Scientist: The target is a Ricin B lectin domain-containing protein from Talaromyces: MSSVTTDDGRNTPTSSTVFDDPRGLEDYERPGLTNLGEPPSEGRTYIIRDSEAGLVLAVEEGVLNLLSQYTEDDGRIHWRCIRHHDGWYGFRNMGSGTLIGHNRQGQFVAQATNHADWEQFRVEHDPDGGYTLLVKRTDWFRFWLEPMVIDSNGQLVLAGARERGTVWKFIRVDNPI

The starting minibinder has 63 residues: MDEIARRLFEDPRDYRDFRALMAREGPAGAKAKLQRIYRRKAAQDEFKDAEQKRLLRELIEAL

Co-folded model of the target and the binder:
């Protein structure tokens, strides 16, 4: 059940239930549309699938991997979207309880249990649909964003700040929900 | 102090930002900021090498 983010005062207008047009609610309420992906929202669980090859992010025996074959009810490919108190996104695996983050070598892993800098993401809409994941990088007196990419060897790594990130679809999962 | 900072901040943008911090907050403010950075880098093993760690410590002490 989603809520329309209209304030209390919205929204008692007799003319609409806010929003406003029900069309937004239709998208929200129609699983077929959400199977095409949606912007990730705190508290919801997703399968995170790359747009090009359809590989999904998973944790297998403590290792962050990409799977080409999977069943949709497999908890190893389910990711809870969380938000850091500063508003940065994070993704916790429902099977392992660990967060996607990077290590010092710029490789993505799922080892952390707290949402620290290396597990903090911005999610950006890609013009062709889907989303890129950009991790917060800091040094000295500034921060910048670097995208998560699948490299030519199939590994999840940081790329340069001007490189295009892998485009992901966030497919909502209704685990016992 | 400037020699240390020039060696430590290899990217000219970082050196420029250090100079701006010094101008805005003075040596004490810059020292406090660098101490926080030192603690973060040490805690997360984010020093590039031993020389970077040494130079940052020396810069902090000089301020």
């Amino acid at each position: 059940m989603s809520s329309v983010t209209t304030d209390d005062g919205r929204n008692t207008p007799t003319s609409s239930t806010v929003f406003d047009d029900p069309r937004g609610l239709e998208d929200y309420e129609r699983p077929g549309l959400t199977n095409l992906g949606e912007p990730p929202s705190e508290g919801r669980t997703y399968i995170i699938r790359d747009s090009e090859a359809g590989l999904v992010l998973a944790v297998e025996e403590g290792v962050l991997n990409l799977l080409s074959q999977y069943t949709e009810d497999d908890g190893r490919i389910h990711w809870r979207c969380i938000r850091h108190h500063d508003g940065w996104y994070g993704f916790r695996n429902m099977g392992s309880g660990t967060l996607i983050g990077h290590n010092r070598q710029g490789q993505f892993v799922a080892q952390a249990t707290n949402h620290a800098d290396w597990e903090q993401f911005r999610v950006e809409h890609d013009p062709d649909g889907g989303y890129t994941l950009l991790v917060k990088r800091t040094d000295w007196f500034r921060f910048w964003l670097e995208p998560m990419v699948i490299d030519s060897n199939g590994q999840l790594v940081l790329a340069g700040a001007r490189e295009r990130g892998t485009v992901w679809k966030f497919i909502r999962v209704d685990n016992p929900i | 102090m400037d020699e240390i900072a020039r060696r430590l901040f290899e990217d000219p943008r970082d050196y420029r930002d250090f100079r701006a911090l010094m101008a805005r907050e003075g040596p004490a403010g810059a020292k406090a900021k660098l101490q926080r950075i030192y603690r973060r880098k040490a805690a997360q093993d984010e020093f590039k090498d031993a020389e970077q760690k040494r130079l940052l410590r020396e810069l902090i002490e000089a301020l």

What is the site like?

Colleague: It takes in the target's strand residues H102 and N103, with loops bearing R104, Q105, Q111 to T113, A116, W118, E119 and D139 to R142. Residues numbered below 100 here are the binder's. All structures and outcomes are model predictions, so experiments could disagree.

Scientist: The first round tries F9->M, in a binder loop. What does F9 touch?

Colleague: That is unclear, because the starting design, our incumbent, has no reliable pose. Computed binding goes down with methionine, and the pose stays uncertain.

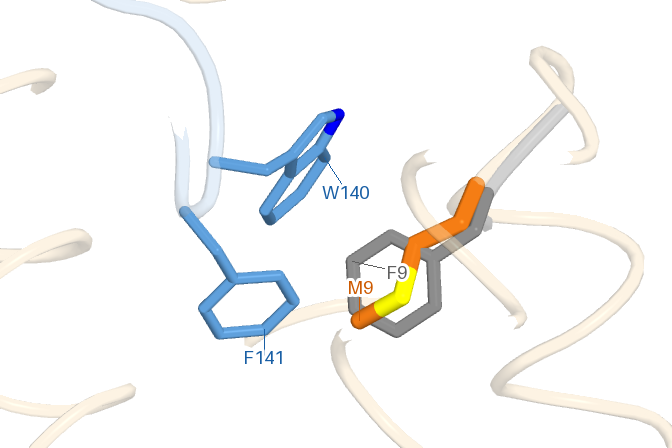
F9->M near W140 and F141, with the old side chain gray, the new one orange and target residues blue. Only one of the repeated predictions is pictured each time, with dashes for its possible hydrogen bonds; only those that persist from model to model count as bonds in the text.

Scientist: What about D45->E, in another loop?

Colleague: D45 has no known partner either. The swap is predicted to be tolerated, changing little. It keeps the charge and settles no pose, so the incumbent stays.

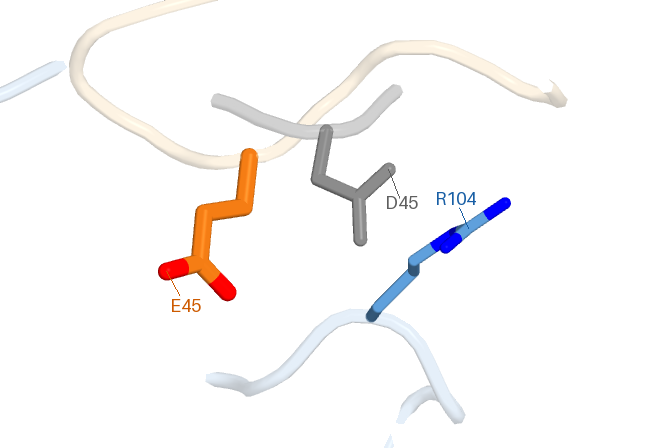
D45->E with the target's R104.

Scientist: And F9->D, putting a charge where the ring is?

Colleague: It is a poorer predicted binder, again without a dependable pose. Losing hydrophobic bulk may matter.

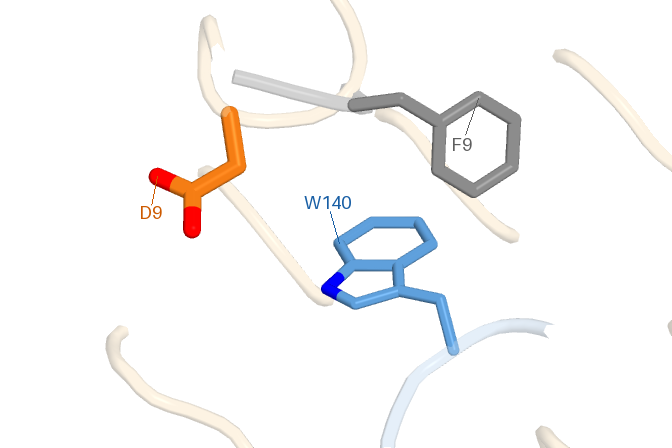
F9->D with the target's W140.

Scientist: Suppose F9->M comes with Q44->V, in helix 3?

Colleague: Neither original residue can be placed against the target. The pair comes out behind in the prediction. Methionine already does so alone, so valine's effect is unclear.

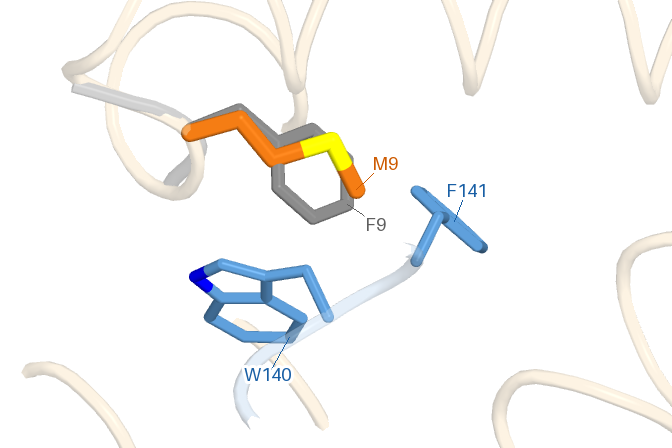
F9->M with the target's W140 and F141.

Scientist: How does L56->Y do, in helix 4?

Colleague: The leucine's contacts are unknown, and predicted binding is weaker with tyrosine. There is no trustworthy pose to explain why.

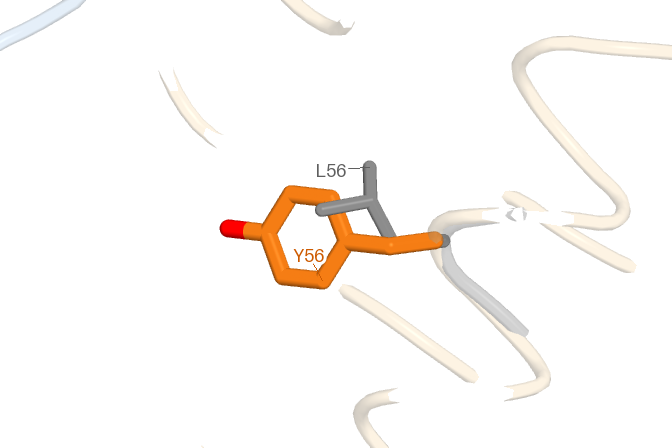
L56->Y, with no target residue near enough to draw.

Scientist: Next is F9->Y with R40->S, in helix 3.

Colleague: Starting from the same uncertain pose, the pair is predicted to be damaging and remains unplaced. Either the added hydroxyl or the lost charge could be responsible.

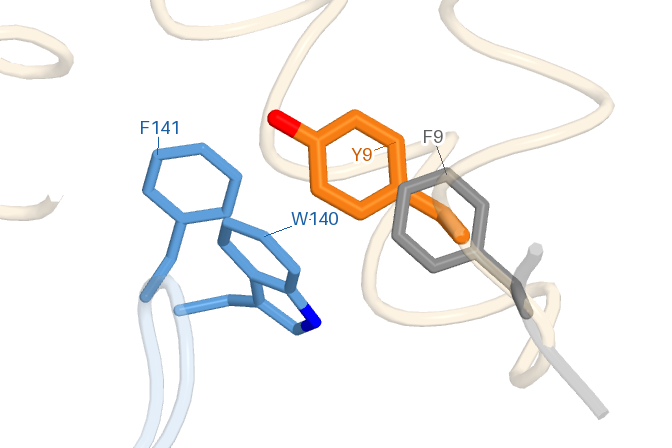
F9->Y with the target's W140 and F141.

Scientist: What about K33->Y and K41->W, both in helix 3?

Colleague: Neither lysine has defined contacts. Computed binding goes up, and this becomes the incumbent. A credible pose appears: Y33 hydrogen-bonds to the backbone of W140 and lies against W140 and F141, while W41 also meets W140. Rings probably suit this aromatic loop better than charged lysines, though the swaps share the credit.

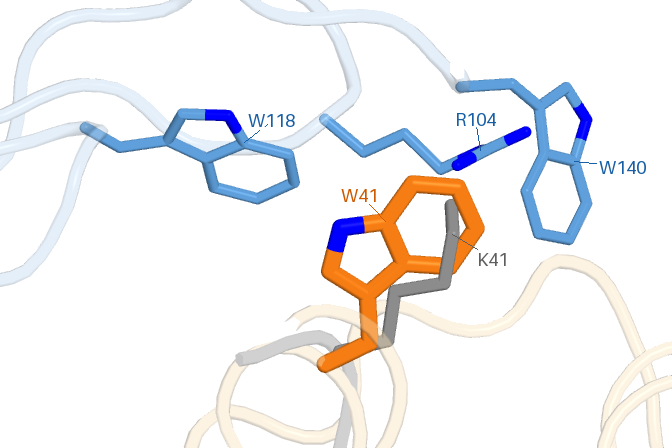
K41->W with the target's R104, W118 and W140.

Scientist: Then come L34->F in helix 3 and Q52->E in helix 4.

Colleague: L34 rests on F141, and Q52 on W140. The pair is predicted to be advantageous, and both are kept. F34 reaches both target rings, and E52 adds a salt bridge to R104 while staying on W140, though the binder's D14 loses touch with W140. Broader packing, charge pairing or both could explain the gain.

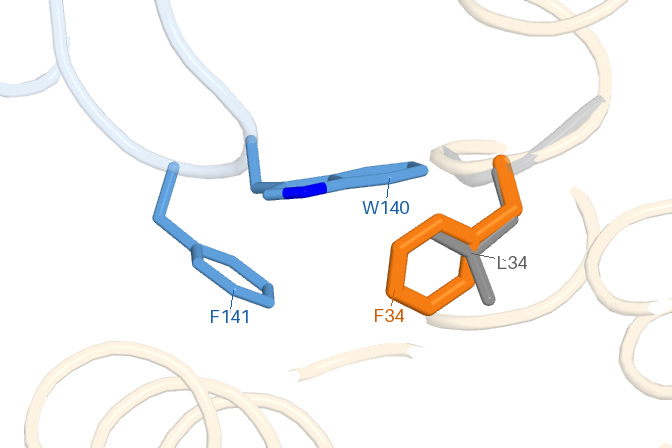
L34->F with the target's W140 and F141.

Scientist: What does Q44->Y do?

Colleague: Q44 makes no lasting contact with the target. With tyrosine, predicted binding is much stronger, giving a new incumbent. Y44 lies against Q111 and A112, so its ring probably extends the interface onto surface the glutamine leaves unused.

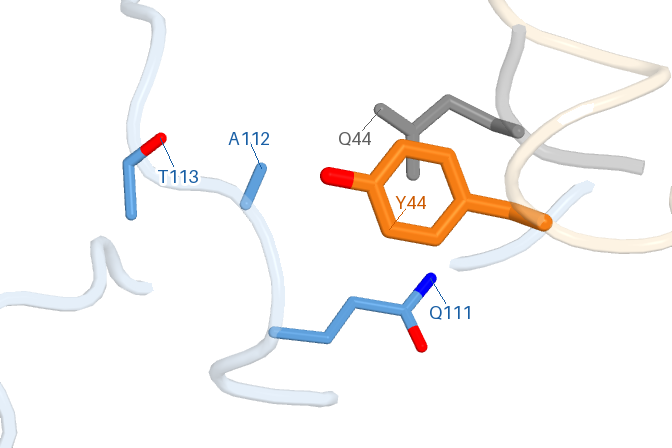
Q44->Y with the target's Q111, A112 and T113.

Scientist: Now E25->L in helix 2, with E46->F in a loop?

Colleague: E25 has no regular partner. E46 sits against N103, R104 and W118, and hydrogen-bonds with R104 through both its own backbone and the target's. The pair comes out far behind in the prediction. L25 stays out of contact, while F46 keeps the packing but loses the bond to R104's backbone, a plausible cost. The binder's R40 also trades its salt bridge with E119 for one with D117, and L21 leaves F141.

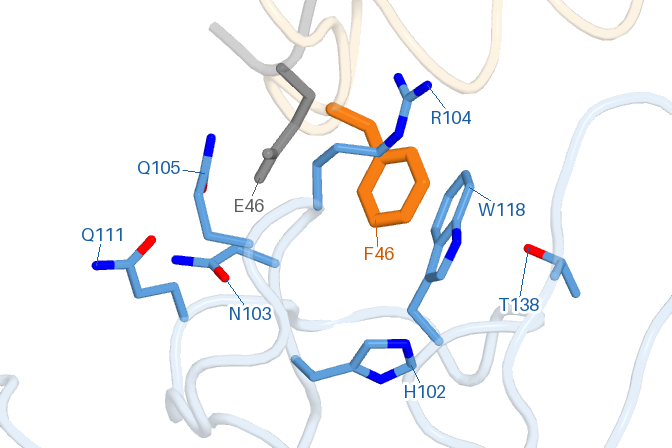
E46->F with target residues including N103, R104 and W118.

Scientist: How about I37->F and W41->M, along helix 3?

Colleague: I37 touches W140, and W41 now spans R104, W118 and W140. Computed binding drops sharply. F37 adds contact with D139, but M41 holds only R104, and L21 leaves F141. Methionine seems unable to cover what the broad indole does, though F37 may contribute.

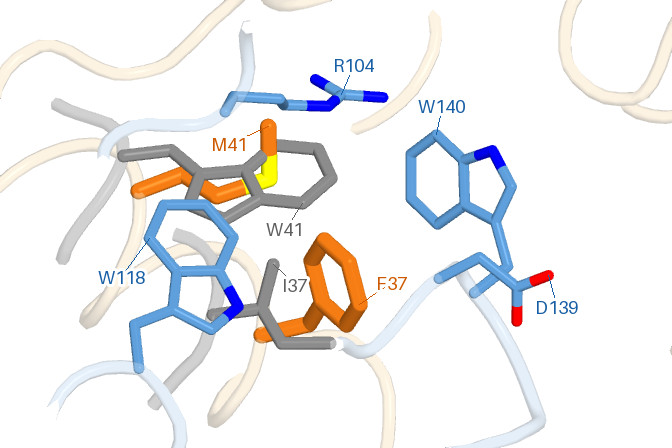
W41->M and I37->F with the target's R104, W118, D139 and W140.

Scientist: F34->Y adds just a hydroxyl. What happens?

Colleague: F34 nestles against W140 and F141. The tyrosine version is a far poorer predicted binder, with no reliable pose. Perhaps this hydrophobic spot has no room or bonding partner for a hydroxyl.

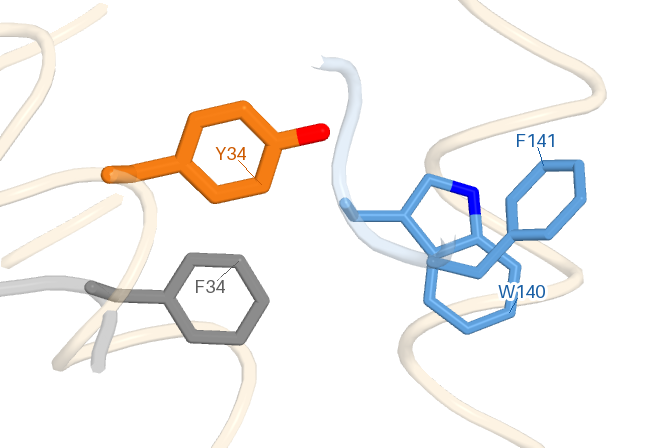
F34->Y with the target's W140 and F141.

Scientist: And L56->M?

Colleague: L56 leans on W140. The swap is predicted to be severely damaging. M56 still reaches W140, but I37 and E52 no longer do, so branched leucine may help hold the surrounding packing together.

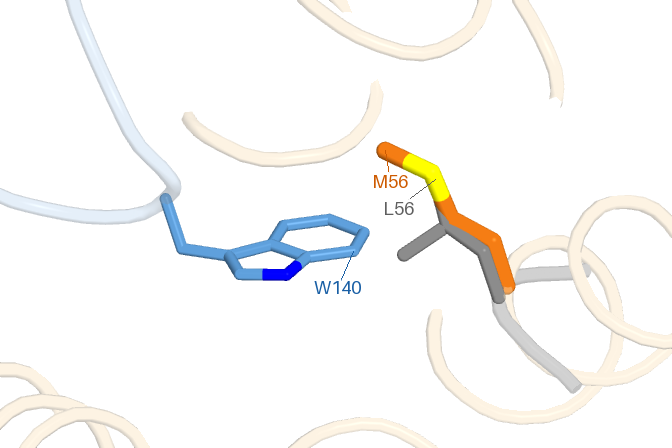
L56->M with the target's W140.

Scientist: What if F9->M is combined with W41->M?

Colleague: In this incumbent, F9 contacts W140 and F141, while W41 bridges R104, W118 and W140. Predicted binding is much weaker, and the pose becomes uncertain. Removing two rings from around W140 is a likely cause, though their shares are unknown.

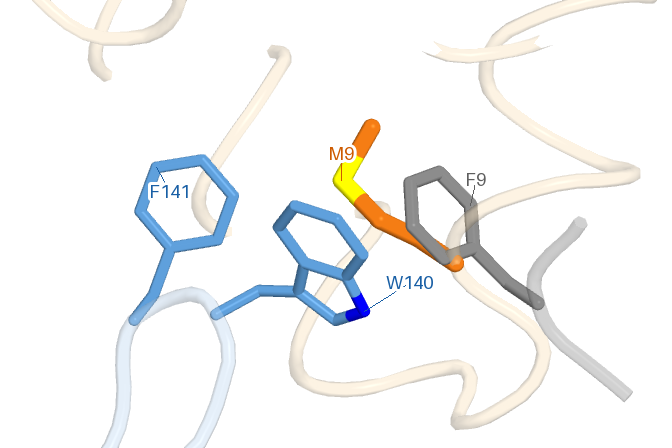
F9->M with the target's W140 and F141.

Scientist: And W41->M with E10->P, in a loop?

Colleague: E10 has no persistent target contact, unlike the bridging W41. Computed binding falls a long way. P10 makes none either, M41 only grazes R104, and E46 loses W118. That points to the missing indole again, although proline could also distort the loop.

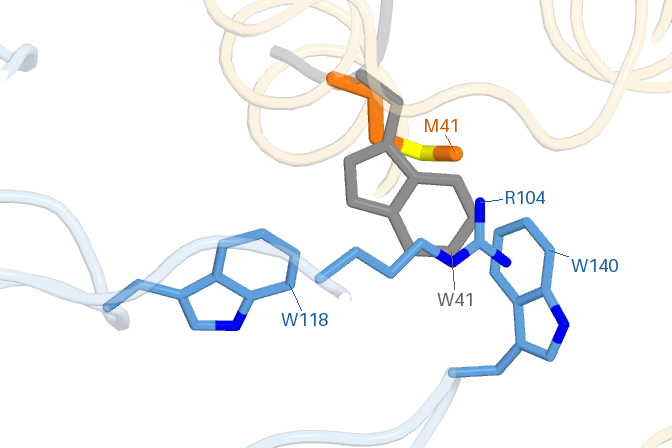
W41->M with the target's R104, W118 and W140.

Scientist: What about K48->A, in a loop, with E52->L?

Colleague: K48 just brushes R104, whereas E52 forms a salt bridge with it and touches W140. This design comes out well behind in the prediction. A48 still brushes R104 and L52 keeps W140, but the salt bridge is gone, the likeliest cost. Y44 gains W118, while L21 loses F141.

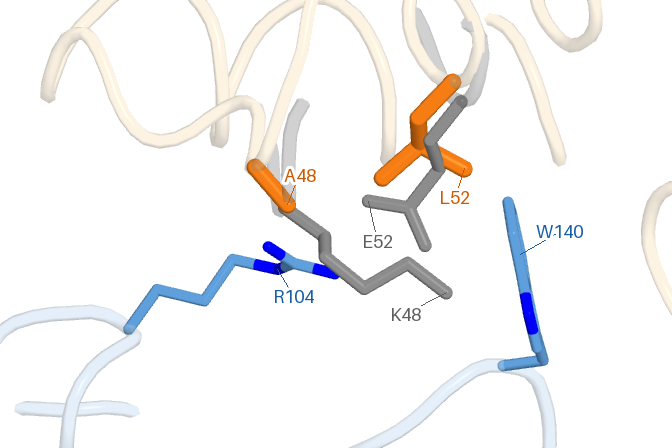
E52->L and K48->A with the target's R104 and W140.

Scientist: How do W41->L and E46->Y fare?

Colleague: Both original residues contact R104 and W118, with W41 also on W140 and E46 on N103. The result is a much poorer predicted binder. L41 keeps only W118, and Y46 keeps N103 and W118, so both let go of R104. That probably outweighs a new hydrogen bond from Y44 to T113's backbone. R40 again moves from E119 to D117, and L21 leaves F141.

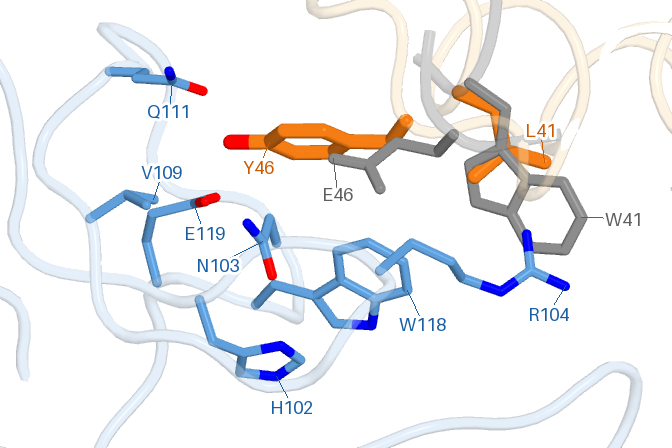
E46->Y and W41->L with target residues including N103, R104 and W118.

Scientist: And D14->Y, in helix 2, with W41->Q?

Colleague: Here D14 lies against W140 and F141 and pairs with R142, despite the like-charged D139 nearby. W41 makes its usual bridge. Predicted binding is far weaker, with no dependable pose. Giving up the salt bridge, the indole or both could account for it.

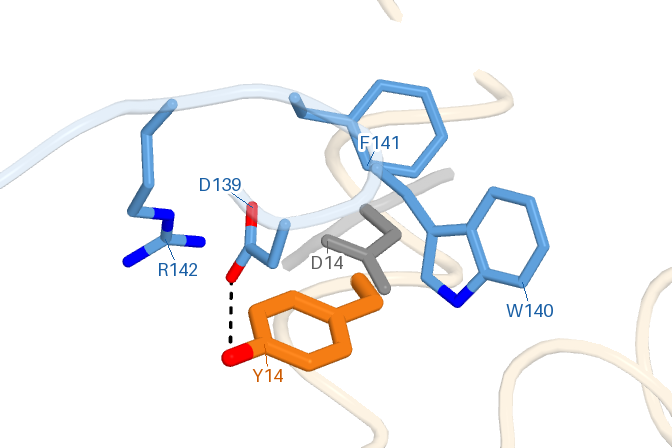
D14->Y with the target's D139, W140, F141 and R142.

Scientist: Which design is best overall?

Colleague: The incumbent from round nine, carrying K33->Y, L34->F, K41->W, Q44->Y and Q52->E. It has a confident modelled interface and far stronger predicted binding than the start. Its sequence is: MDEIARRLFEDPRDYRDFRALMAREGPAGAKAYFQRIYRRWAAYDEFKDAEEKRLLRELIEAL

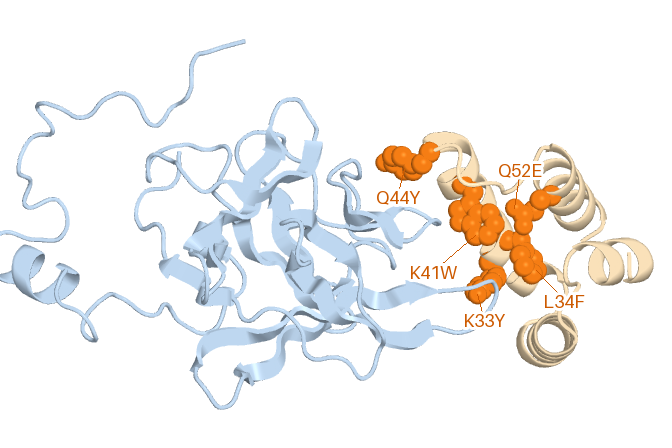
The final complex, with the target pale blue, the binder pale orange and side chains that differ from the start as orange spheres.

Scientist: So what does this target want from a binder?

Colleague: The predictions favor a close-fitting hydrophobic cradle for the target's W140 and F141. The binder builds it from aromatic F9, F18, Y33 and F34 and aliphatic L8, L21, I37 and L56, with Y33 also bonding to W140's backbone. They favor a broad ring at 41 to span R104, W118 and W140, and tyrosine at 44 to cover Q111 and A112.

Around that core, the modelled interface pairs opposite charges: the binder's D14 and D17 with R142, E52 with R104, and R40 with E119. E46 adds hydrogen bonds to R104.

The predictions argue against tyrosine at 34, methionine at 56 and, from the early rounds, replacing F9. Smaller side chains at 41, rings at 14 or 46, and leucine at 52 also look unfavorable, though each appears only alongside another swap. Even a conservative change in the cradle can greatly weaken predicted binding.